# Antibody Fv substitutions against a Bacillales HTH cro/C1-type domain-containing protein

Target, an HTH cro/C1-type domain-containing protein from Bacillales: MRKEVTFPKLRGAIASMGISQKGLVSLMEEKGLVITPSSLSNKINGERDFKRTEMQVISEILGESPVDLFFNVEYTNCVLKEMKSKTA

Starting Fv, numbered sequentially along each chain: VH: QVQLVQSGAEVKKPGASVKVSCKASGYTFTSNSINWVRQATGQGLEWMGGMYPFLGTAGYAQKFQGRVTMTTNTAISTAYMELSSLRSEDTAVYYCVRRNVVIVGGDPSYVLDPWGQGTLVTVSS VL: QSVLTQPPSASGTPGQRVTISCSGSSSNIGSFGVSWYQQLPGTAPKLLIYSNNKRPSGVPDRFSGSKSGTSASLAIGGLQSEDEADYYCAAADDSLSKKTVFGGGTRLTVL

The predicted pose of the binder on its target:
Amino acid sequence: MRKEVTFPKLRGAIASMGISQKGLVSLMEEKGLVITPSSLSNKINGERDFKRTEMQVISEILGESPVDLFFNVEYTNCVLKEMKSKTA
Amino acid sequence: QVQLVQSGAEVKKPGASVKVSCKASGYTFTSNSINWVRQATGQGLEWMGGMYPFLGTAGYAQKFQGRVTMTTNTAISTAYMELSSLRSEDTAVYYCVRRNVVIVGGDPSYVLDPWGQGTLVTVSS
Amino acid sequence: QSVLTQPPSASGTPGQRVTISCSGSSSNIGSFGVSWYQQLPGTAPKLLIYSNNKRPSGVPDRFSGSKSGTSASLAIGGLQSEDEADYYCAAADDSLSKKTVFGGGTRLTVL
């Protein structure tokens, strides 16, 4: 069960278009990418990772960059801290 | 305005292949799928498949699986449908059509607009 | 055999209202919006109705559509001689990976 809101900017962009997750699945299929509503829901909820092609298609549909949609400030900051802490 | 213009009529012998072109203009070619629908004389409309230029993938009706190939050249906004192992039953007008997804009130709608002018393919011995 | 079922013919006289039915299943009309296409003799089909009941620009308001459950209906009010055409319903079908399915077409004759 999800304990915190995942991908808040993605969720916001979907809501801003006035579409459901089912609607997003239909738009993704029109780009040539088949995904089930349950699979999309699990990925939005952080239960499974998005594939690169999924992020590409969703970004095209929503007209927003993958960085904004899939790498929220909190997630991006964590990744940057890990990169900075490594000792090459 | 959005427009789809198809290649001219073709006459083929049984066993040959035909490749129909469909030039799109007036919209971003990768925004929508291009679908192919055929109609034999005096018969109804038959969906053959769709080509998705954004990812470069295609999906075909089961009846045509193994005989049809749908491709695009995005640099010139052109879609192609090739049908092989032609039979007399393949004599038909072949249409390309842009498919749109419209979401109004919840359920998505897959809408075919605009249609190309059609390409008559005649398969005769 | 078409996936969606339409009557093969319909007729009416000028000024009458004619309806054309389209019957499907939960995997198509029950799950997706219905579109209708008019095909005049010798021409490509033209979008007439989309999303069950919406008219694109240029389609007269005497054309209307509706959907109930797994069935859809096209109504043509104030019938005119130029309405003599073939009419097709269509929808996506979820059991067929969102492939488009058509009705068999209805030939409308204006008497």

Every structure and binding outcome here is a prediction from a modeled interface, not a measurement.

## 1. Heavy-chain Phe54Ala

The Phe54Ala variant is predicted to bind far less avidly than the starting design. In CDR-H2, Phe54 lies against target Lys31, Val57 and Glu60, bridging two helical stretches. With alanine, the model finds no reliable binding arrangement. A methyl group probably leaves too much of that surface uncovered, and the starting sequence remains the working design.

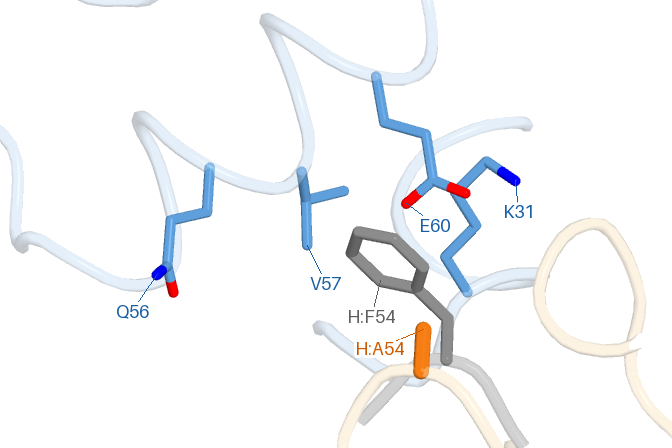
Heavy-chain Phe54Ala, with the old side chain in gray, the new one in orange, and target Lys31, Gln56, Val57 and Glu60 in blue. These views use one predicted model apiece and draw its polar contacts as dashes; a bond that most other predictions lack is treated as absent in the text.

## 2. Heavy-chain Asp107Ser

Compared with the working design, the binder carrying Asp107Ser shows essentially no change in predicted affinity. Asp107 in CDR-H3 forms a salt bridge with target Lys22, while serine makes no lasting contact. Hydrogen bonds from the heavy-chain Ser33 backbone to target Glu30 and from heavy-chain Thr57 to the target Gly32 backbone also disappear. The salt bridge seems dispensable, perhaps because water solvates these charges about as well as they satisfy each other. With nothing gained, Asp107 stays.

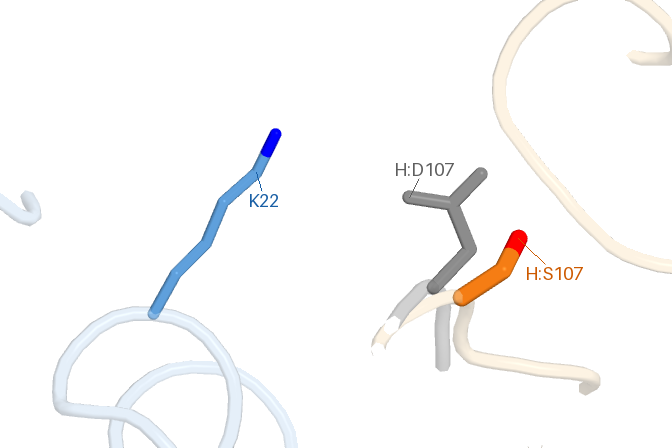
Heavy-chain Asp107Ser beside target Lys22.

## 3. Heavy-chain Phe54Gln

Against this target, Phe54Gln makes for a much worse predicted binder. The ring's packing on target Lys31, Val57 and Glu60 gives way to a complex the model cannot place with confidence. Glutamine has more reach than alanine, but a flexible amide is presumably a poor replacement for a broad nonpolar face.

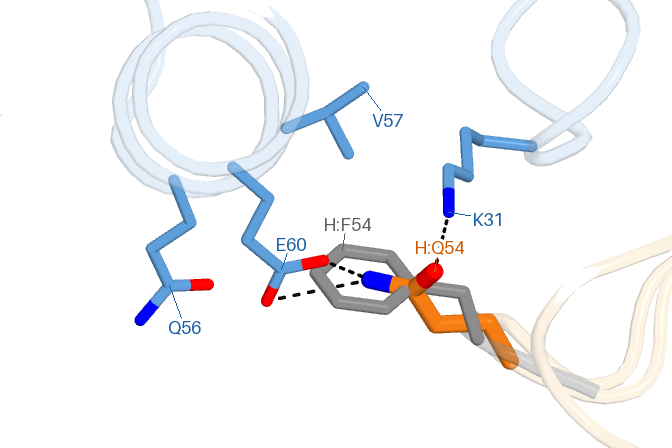
Heavy-chain Phe54Gln with target Lys31, Gln56, Val57 and Glu60.

## 4. Heavy-chain Phe54His

With Phe54His, computed affinity drops sharply. Histidine keeps a flat ring, yet it too yields no dependable docking geometry. Imidazole is smaller and more polar than phenyl, so it likely suits target Val57 and the hydrocarbon stems of Lys31 and Glu60 less well. The working design keeps Phe54.

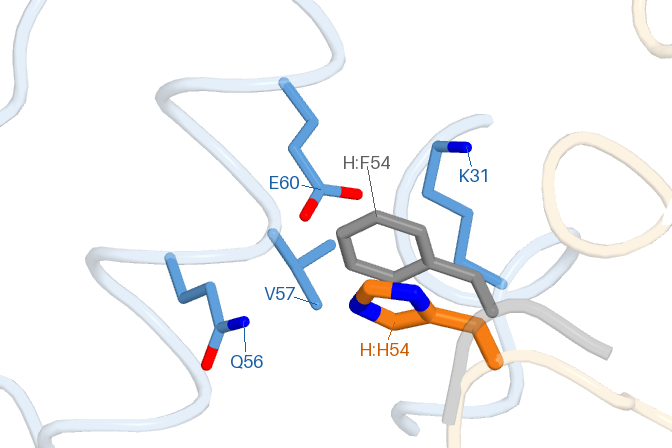
Heavy-chain Phe54His with target Lys31, Gln56, Val57 and Glu60.

## 5. Heavy-chain Tyr52Asn

The Tyr52Asn variant is expected to bind less avidly than the working design. Tyr52, also in CDR-H2, covers target Glu30, Lys31 and Gly32, where a helix runs into a loop. Asparagine still touches Lys31 and Gly32 but no longer reaches Glu30. The reduced coverage plausibly explains the loss, and the substitution is dropped.

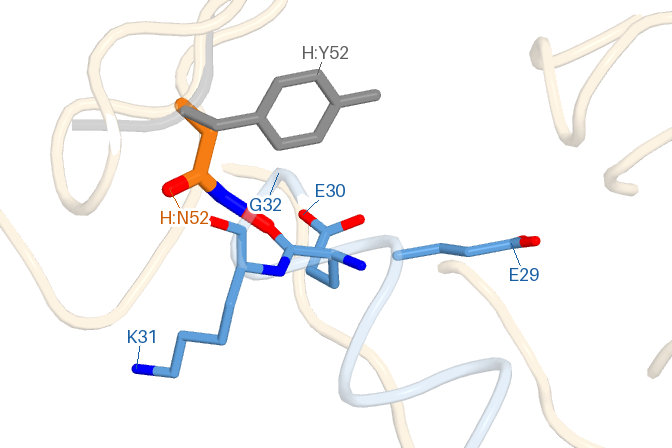
Heavy-chain Tyr52Asn with target Glu29, Glu30, Lys31 and Gly32.

## 6. Heavy-chain Tyr52Phe

Relative to the working design, the binder carrying Tyr52Phe shows about the same modeled affinity. Phenylalanine rests on target Glu30, Lys31 and Gly32 just as tyrosine does. Taken with the asparagine result, this suggests that the ring matters here and the hydroxyl adds little. Tyr52 is retained.

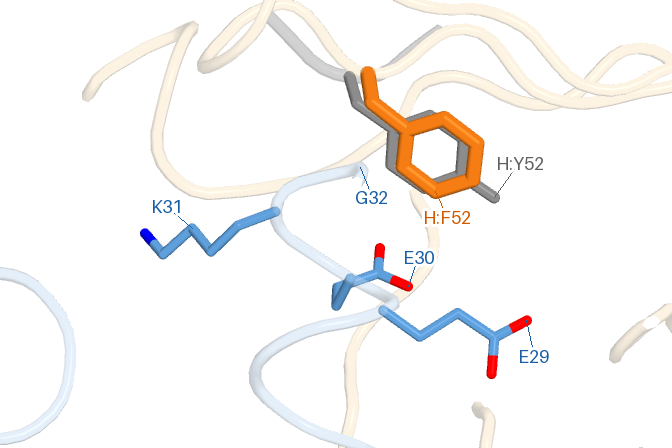
Heavy-chain Tyr52Phe with target Glu29, Glu30, Lys31 and Gly32.

## 7. Heavy-chain Tyr52Gly and Phe54Tyr

Together, Tyr52Gly and Phe54Tyr make for a worse predicted binder. Glycine removes the ring covering target Glu30 through Gly32, while tyrosine adds a hydroxyl to the ring facing Lys31, Val57 and Glu60. The modeled complex is too uncertain to assign new contacts. Losing the ring at 52 is a reasonable suspect, but the pair cannot tell us whether Tyr54 alone is tolerated. Neither is kept.

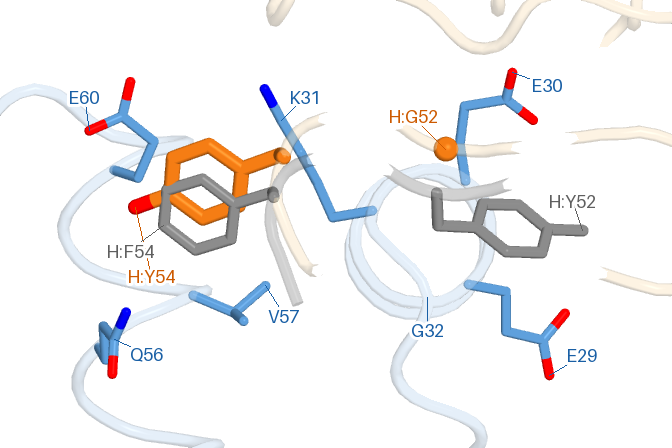
Heavy-chain Phe54Tyr and Tyr52Gly with target Glu29 through Gly32, Gln56, Val57 and Glu60.

## 8. Heavy-chain Phe54Ile and Leu55His

Where Phe54Ile and Leu55His are made, predicted affinity falls steeply. Leu55 normally nestles against target Lys31, Gly32, Leu33 and Val57, forming a hydrophobic patch with Phe54. The variant swaps a ring for a branched chain and a leucine for a polar ring, and no trustworthy pose emerges. Either could disrupt the patch, and both are discarded.

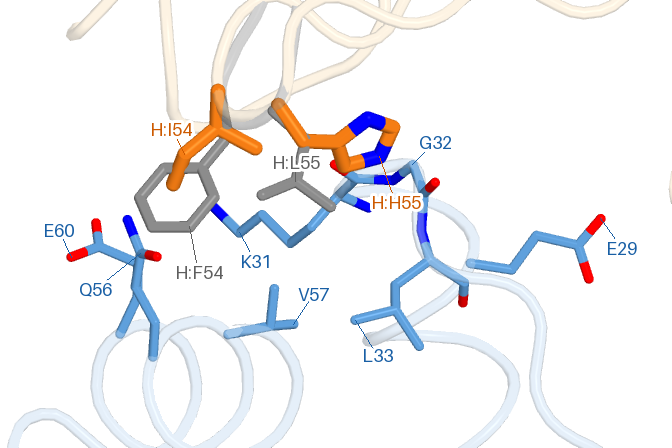
Heavy-chain Leu55His and Phe54Ile laid onto the earlier design's pose, with target Glu29, Lys31, Gly32, Leu33, Gln56, Val57 and Glu60.

## 9. Heavy-chain Leu55Tyr

The Leu55Tyr variant is predicted to bind far less avidly than the working design. Here the model fails to settle on a complex even with Phe54 intact. The spot that leucine fills beside target Leu33 and Val57 may be too tight for a long, rigid ring with a polar tip. Leu55 stays.

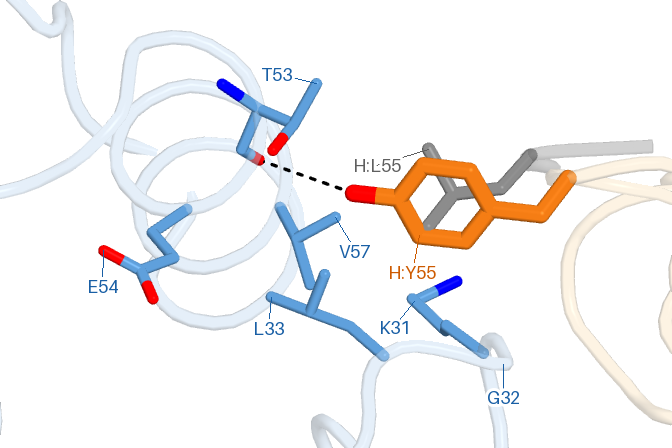
Heavy-chain Leu55Tyr with target Lys31, Gly32, Leu33, Thr53, Glu54 and Val57.

## 10. Heavy-chain Asn100Lys and light-chain Lys98Met

Compared with the working design, the binder carrying heavy-chain Asn100Lys and light-chain Lys98Met shows a gain in predicted affinity. Position 100 in CDR-H3 only grazes target Glu30, before and after. In CDR-L3, Met98 keeps the lysine's packing against target Glu29 but gives up its salt bridge.

The surrounding polar network also rearranges. Target Glu30 loses its hydrogen bonds to heavy-chain Ser33 and its salt bridge to Arg99, and instead bonds to heavy-chain Asn32 and the Val101 backbone. Heavy-chain Tyr52 gains a hydrogen bond to target Glu29. The new network may fit these glutamates better, though neither substitution can be credited alone. Both enter the working design.

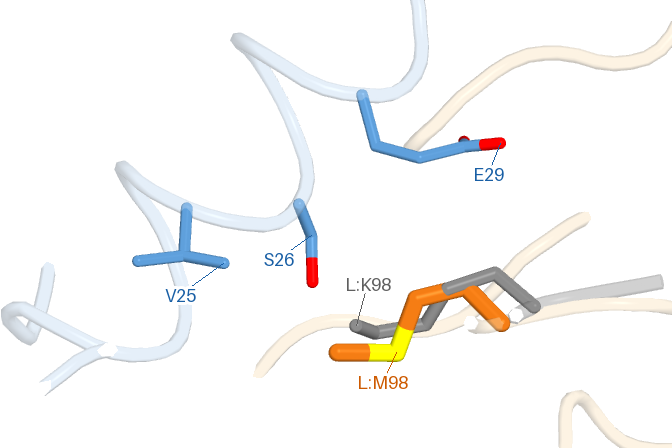
Light-chain Lys98Met with target Val25, Ser26 and Glu29.

## 11. Heavy-chain Tyr110Ser

Against the target, Tyr110Ser leaves predicted binding about unchanged. In the working design, this CDR-H3 tyrosine leans on target Ser26 and hydrogen-bonds to the Ser26 backbone and to Glu29. Serine holds no stable contact at all. Tyrosine's interactions apparently bring little net benefit, although the contacts alone do not show why. Serine is not adopted.

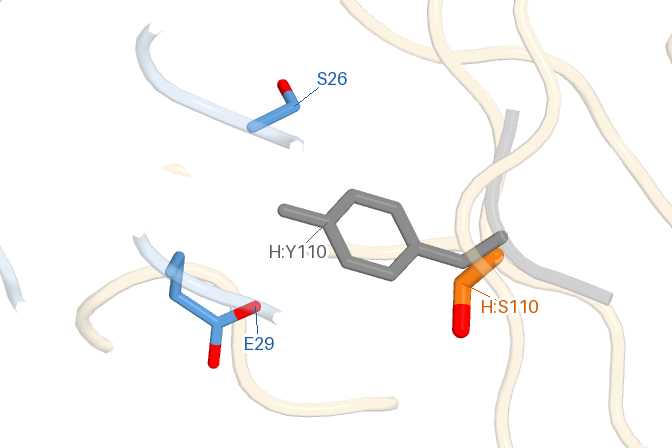
Heavy-chain Tyr110Ser with target Ser26 and Glu29.

## 12. Heavy-chain Tyr110Phe

With Tyr110Phe, computed affinity climbs substantially. Phenylalanine keeps the ring against target Ser26 and sheds the hydrogen bonds, while light-chain Met98 gains packing against target Val25.

One reading fits all three residues tried here: the ring helps, but tyrosine's hydroxyl costs about as much, through desolvation or awkward geometry. Serine would then remove benefit and cost together, whereas phenylalanine removes only the cost. Phe110 joins the working design.

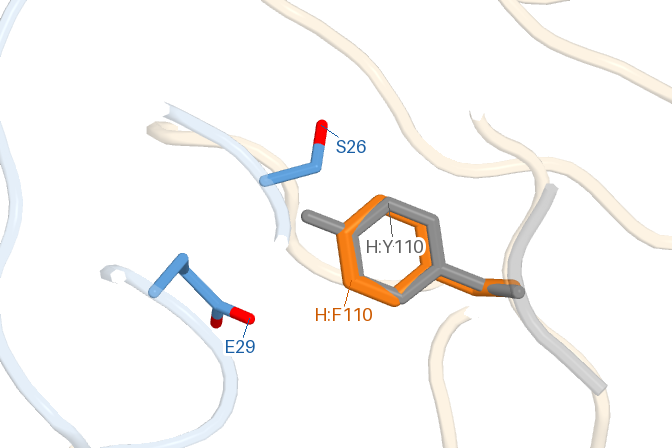
Heavy-chain Tyr110Phe with target Ser26 and Glu29.

## 13. Heavy-chain Asn32Lys and Val101Met

The Asn32Lys and Val101Met variant is expected to bind far less avidly than the working design. In CDR-H1, Lys32 merely rests against target Glu30, losing asparagine's hydrogen bond and forming no salt bridge. Met101 preserves valine's packing on target Ser26, Leu27 and Glu30, along with the backbone bond to Glu30.

Elsewhere, heavy-chain Leu55 loses touch with target Lys31, heavy-chain Ile103 with target Leu27, and the heavy-chain Gly106 backbone loses a hydrogen bond to target Ser20. The longer side chains may be nudging the loops out of place, but their effects cannot be separated. Neither is carried forward.

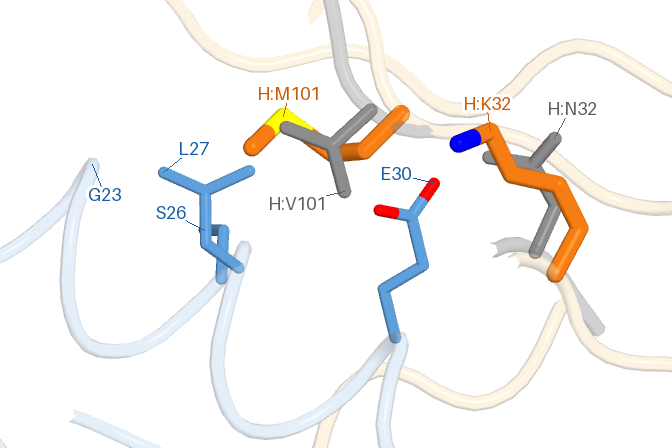
Heavy-chain Val101Met and Asn32Lys with target Gly23, Ser26, Leu27 and Glu30.

## 14. Heavy-chain Thr30Val and Asn32Gln

Relative to the working design, the binder carrying Thr30Val and Asn32Gln shows a loss of modeled affinity. Position 30 in CDR-H1 only brushes target Lys31 with either residue. Gln32 touches target Glu30 but loses the hydrogen bond, perhaps because its extra methylene misplaces the amide. That is the likelier cause, though Thr30Val may contribute. Both are dropped.

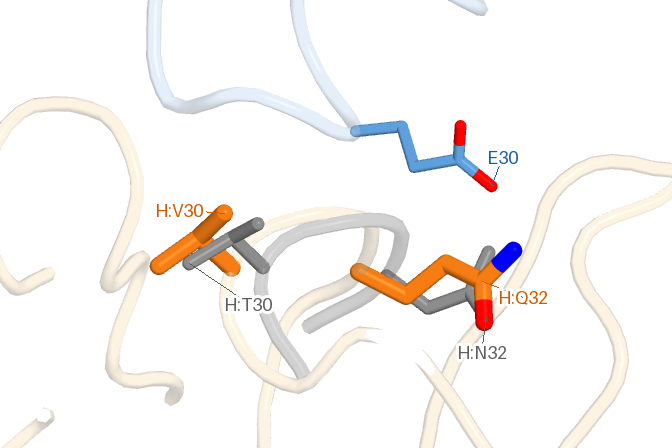
Heavy-chain Asn32Gln and Thr30Val with target Glu30.

## 15. Heavy-chain Phe54Leu

Against this target, Phe54Leu makes for a worse predicted binder. In the working design, Phe54 spans target Lys31, Gln56, Val57 and Glu60. Leucine keeps only Lys31, and neighboring heavy-chain Leu55 loses its own contact with that lysine. Hydrophobicity alone seems insufficient without the ring's reach, so Phe54 stays.

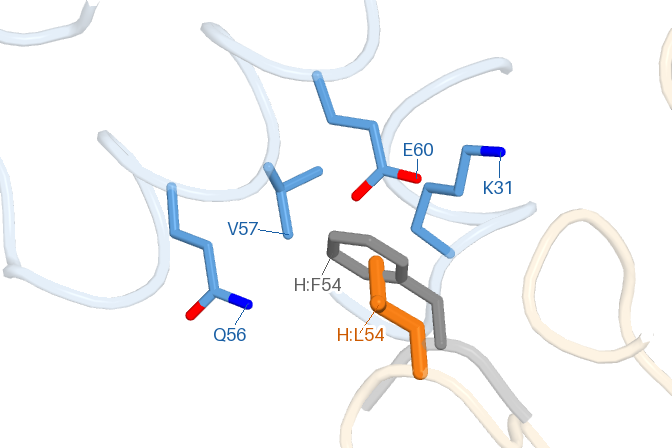
Heavy-chain Phe54Leu with target Lys31, Gln56, Val57 and Glu60.

## The best design and what the target wants

The best design is variant 12, which carries heavy-chain Asn100Lys and Tyr110Phe plus light-chain Lys98Met. It is predicted to bind far better than the starting design, with a confidently modeled interface.

Final sequence: VH: QVQLVQSGAEVKKPGASVKVSCKASGYTFTSNSINWVRQATGQGLEWMGGMYPFLGTAGYAQKFQGRVTMTTNTAISTAYMELSSLRSEDTAVYYCVRRKVVIVGGDPSFVLDPWGQGTLVTVSS VL: QSVLTQPPSASGTPGQRVTISCSGSSSNIGSFGVSWYQQLPGTAPKLLIYSNNKRPSGVPDRFSGSKSGTSASLAIGGLQSEDEADYYCAAADDSLSMKTVFGGGTRLTVL

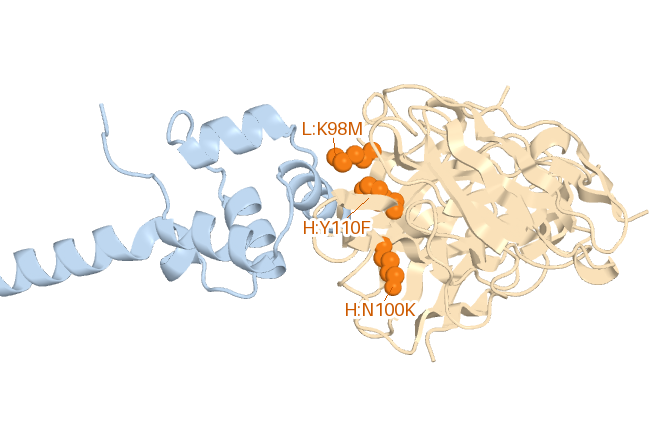
The whole final complex, with the target in pale blue, the binder in pale orange, and side chains that differ from the start as orange spheres.

The predictions favor a well-fitted hydrophobic patch in CDR-H2: an aromatic ring at heavy-chain 52 over target Glu30 through Gly32, phenylalanine at 54 reaching Val57 and Glu60, and leucine at 55 beside Leu33.

Along the target helix from Lys22 to Glu30, they favor phenylalanine at heavy-chain 110 on Ser26, and light-chain Met98 on Val25, Ser26 and Glu29, tested only together with heavy-chain Lys100. Heavy-chain Val101 and Ile103 add nonpolar cover around target Leu27, though neither is varied alone. For polar contacts, the best model places the short amide of heavy-chain Asn32 on target Glu30 and pairs heavy-chain Arg99 with target Glu29.

On the heavy chain, the predictions argue against smaller or more polar residues at 54, a small residue at 52, tyrosine at 55, a hydroxyl on the ring at 110 and, more tentatively, longer side chains at 32. The starting salt bridges to target Lys22 and Glu29 appear expendable, so preserve close nonpolar packing ahead of any particular charge pair.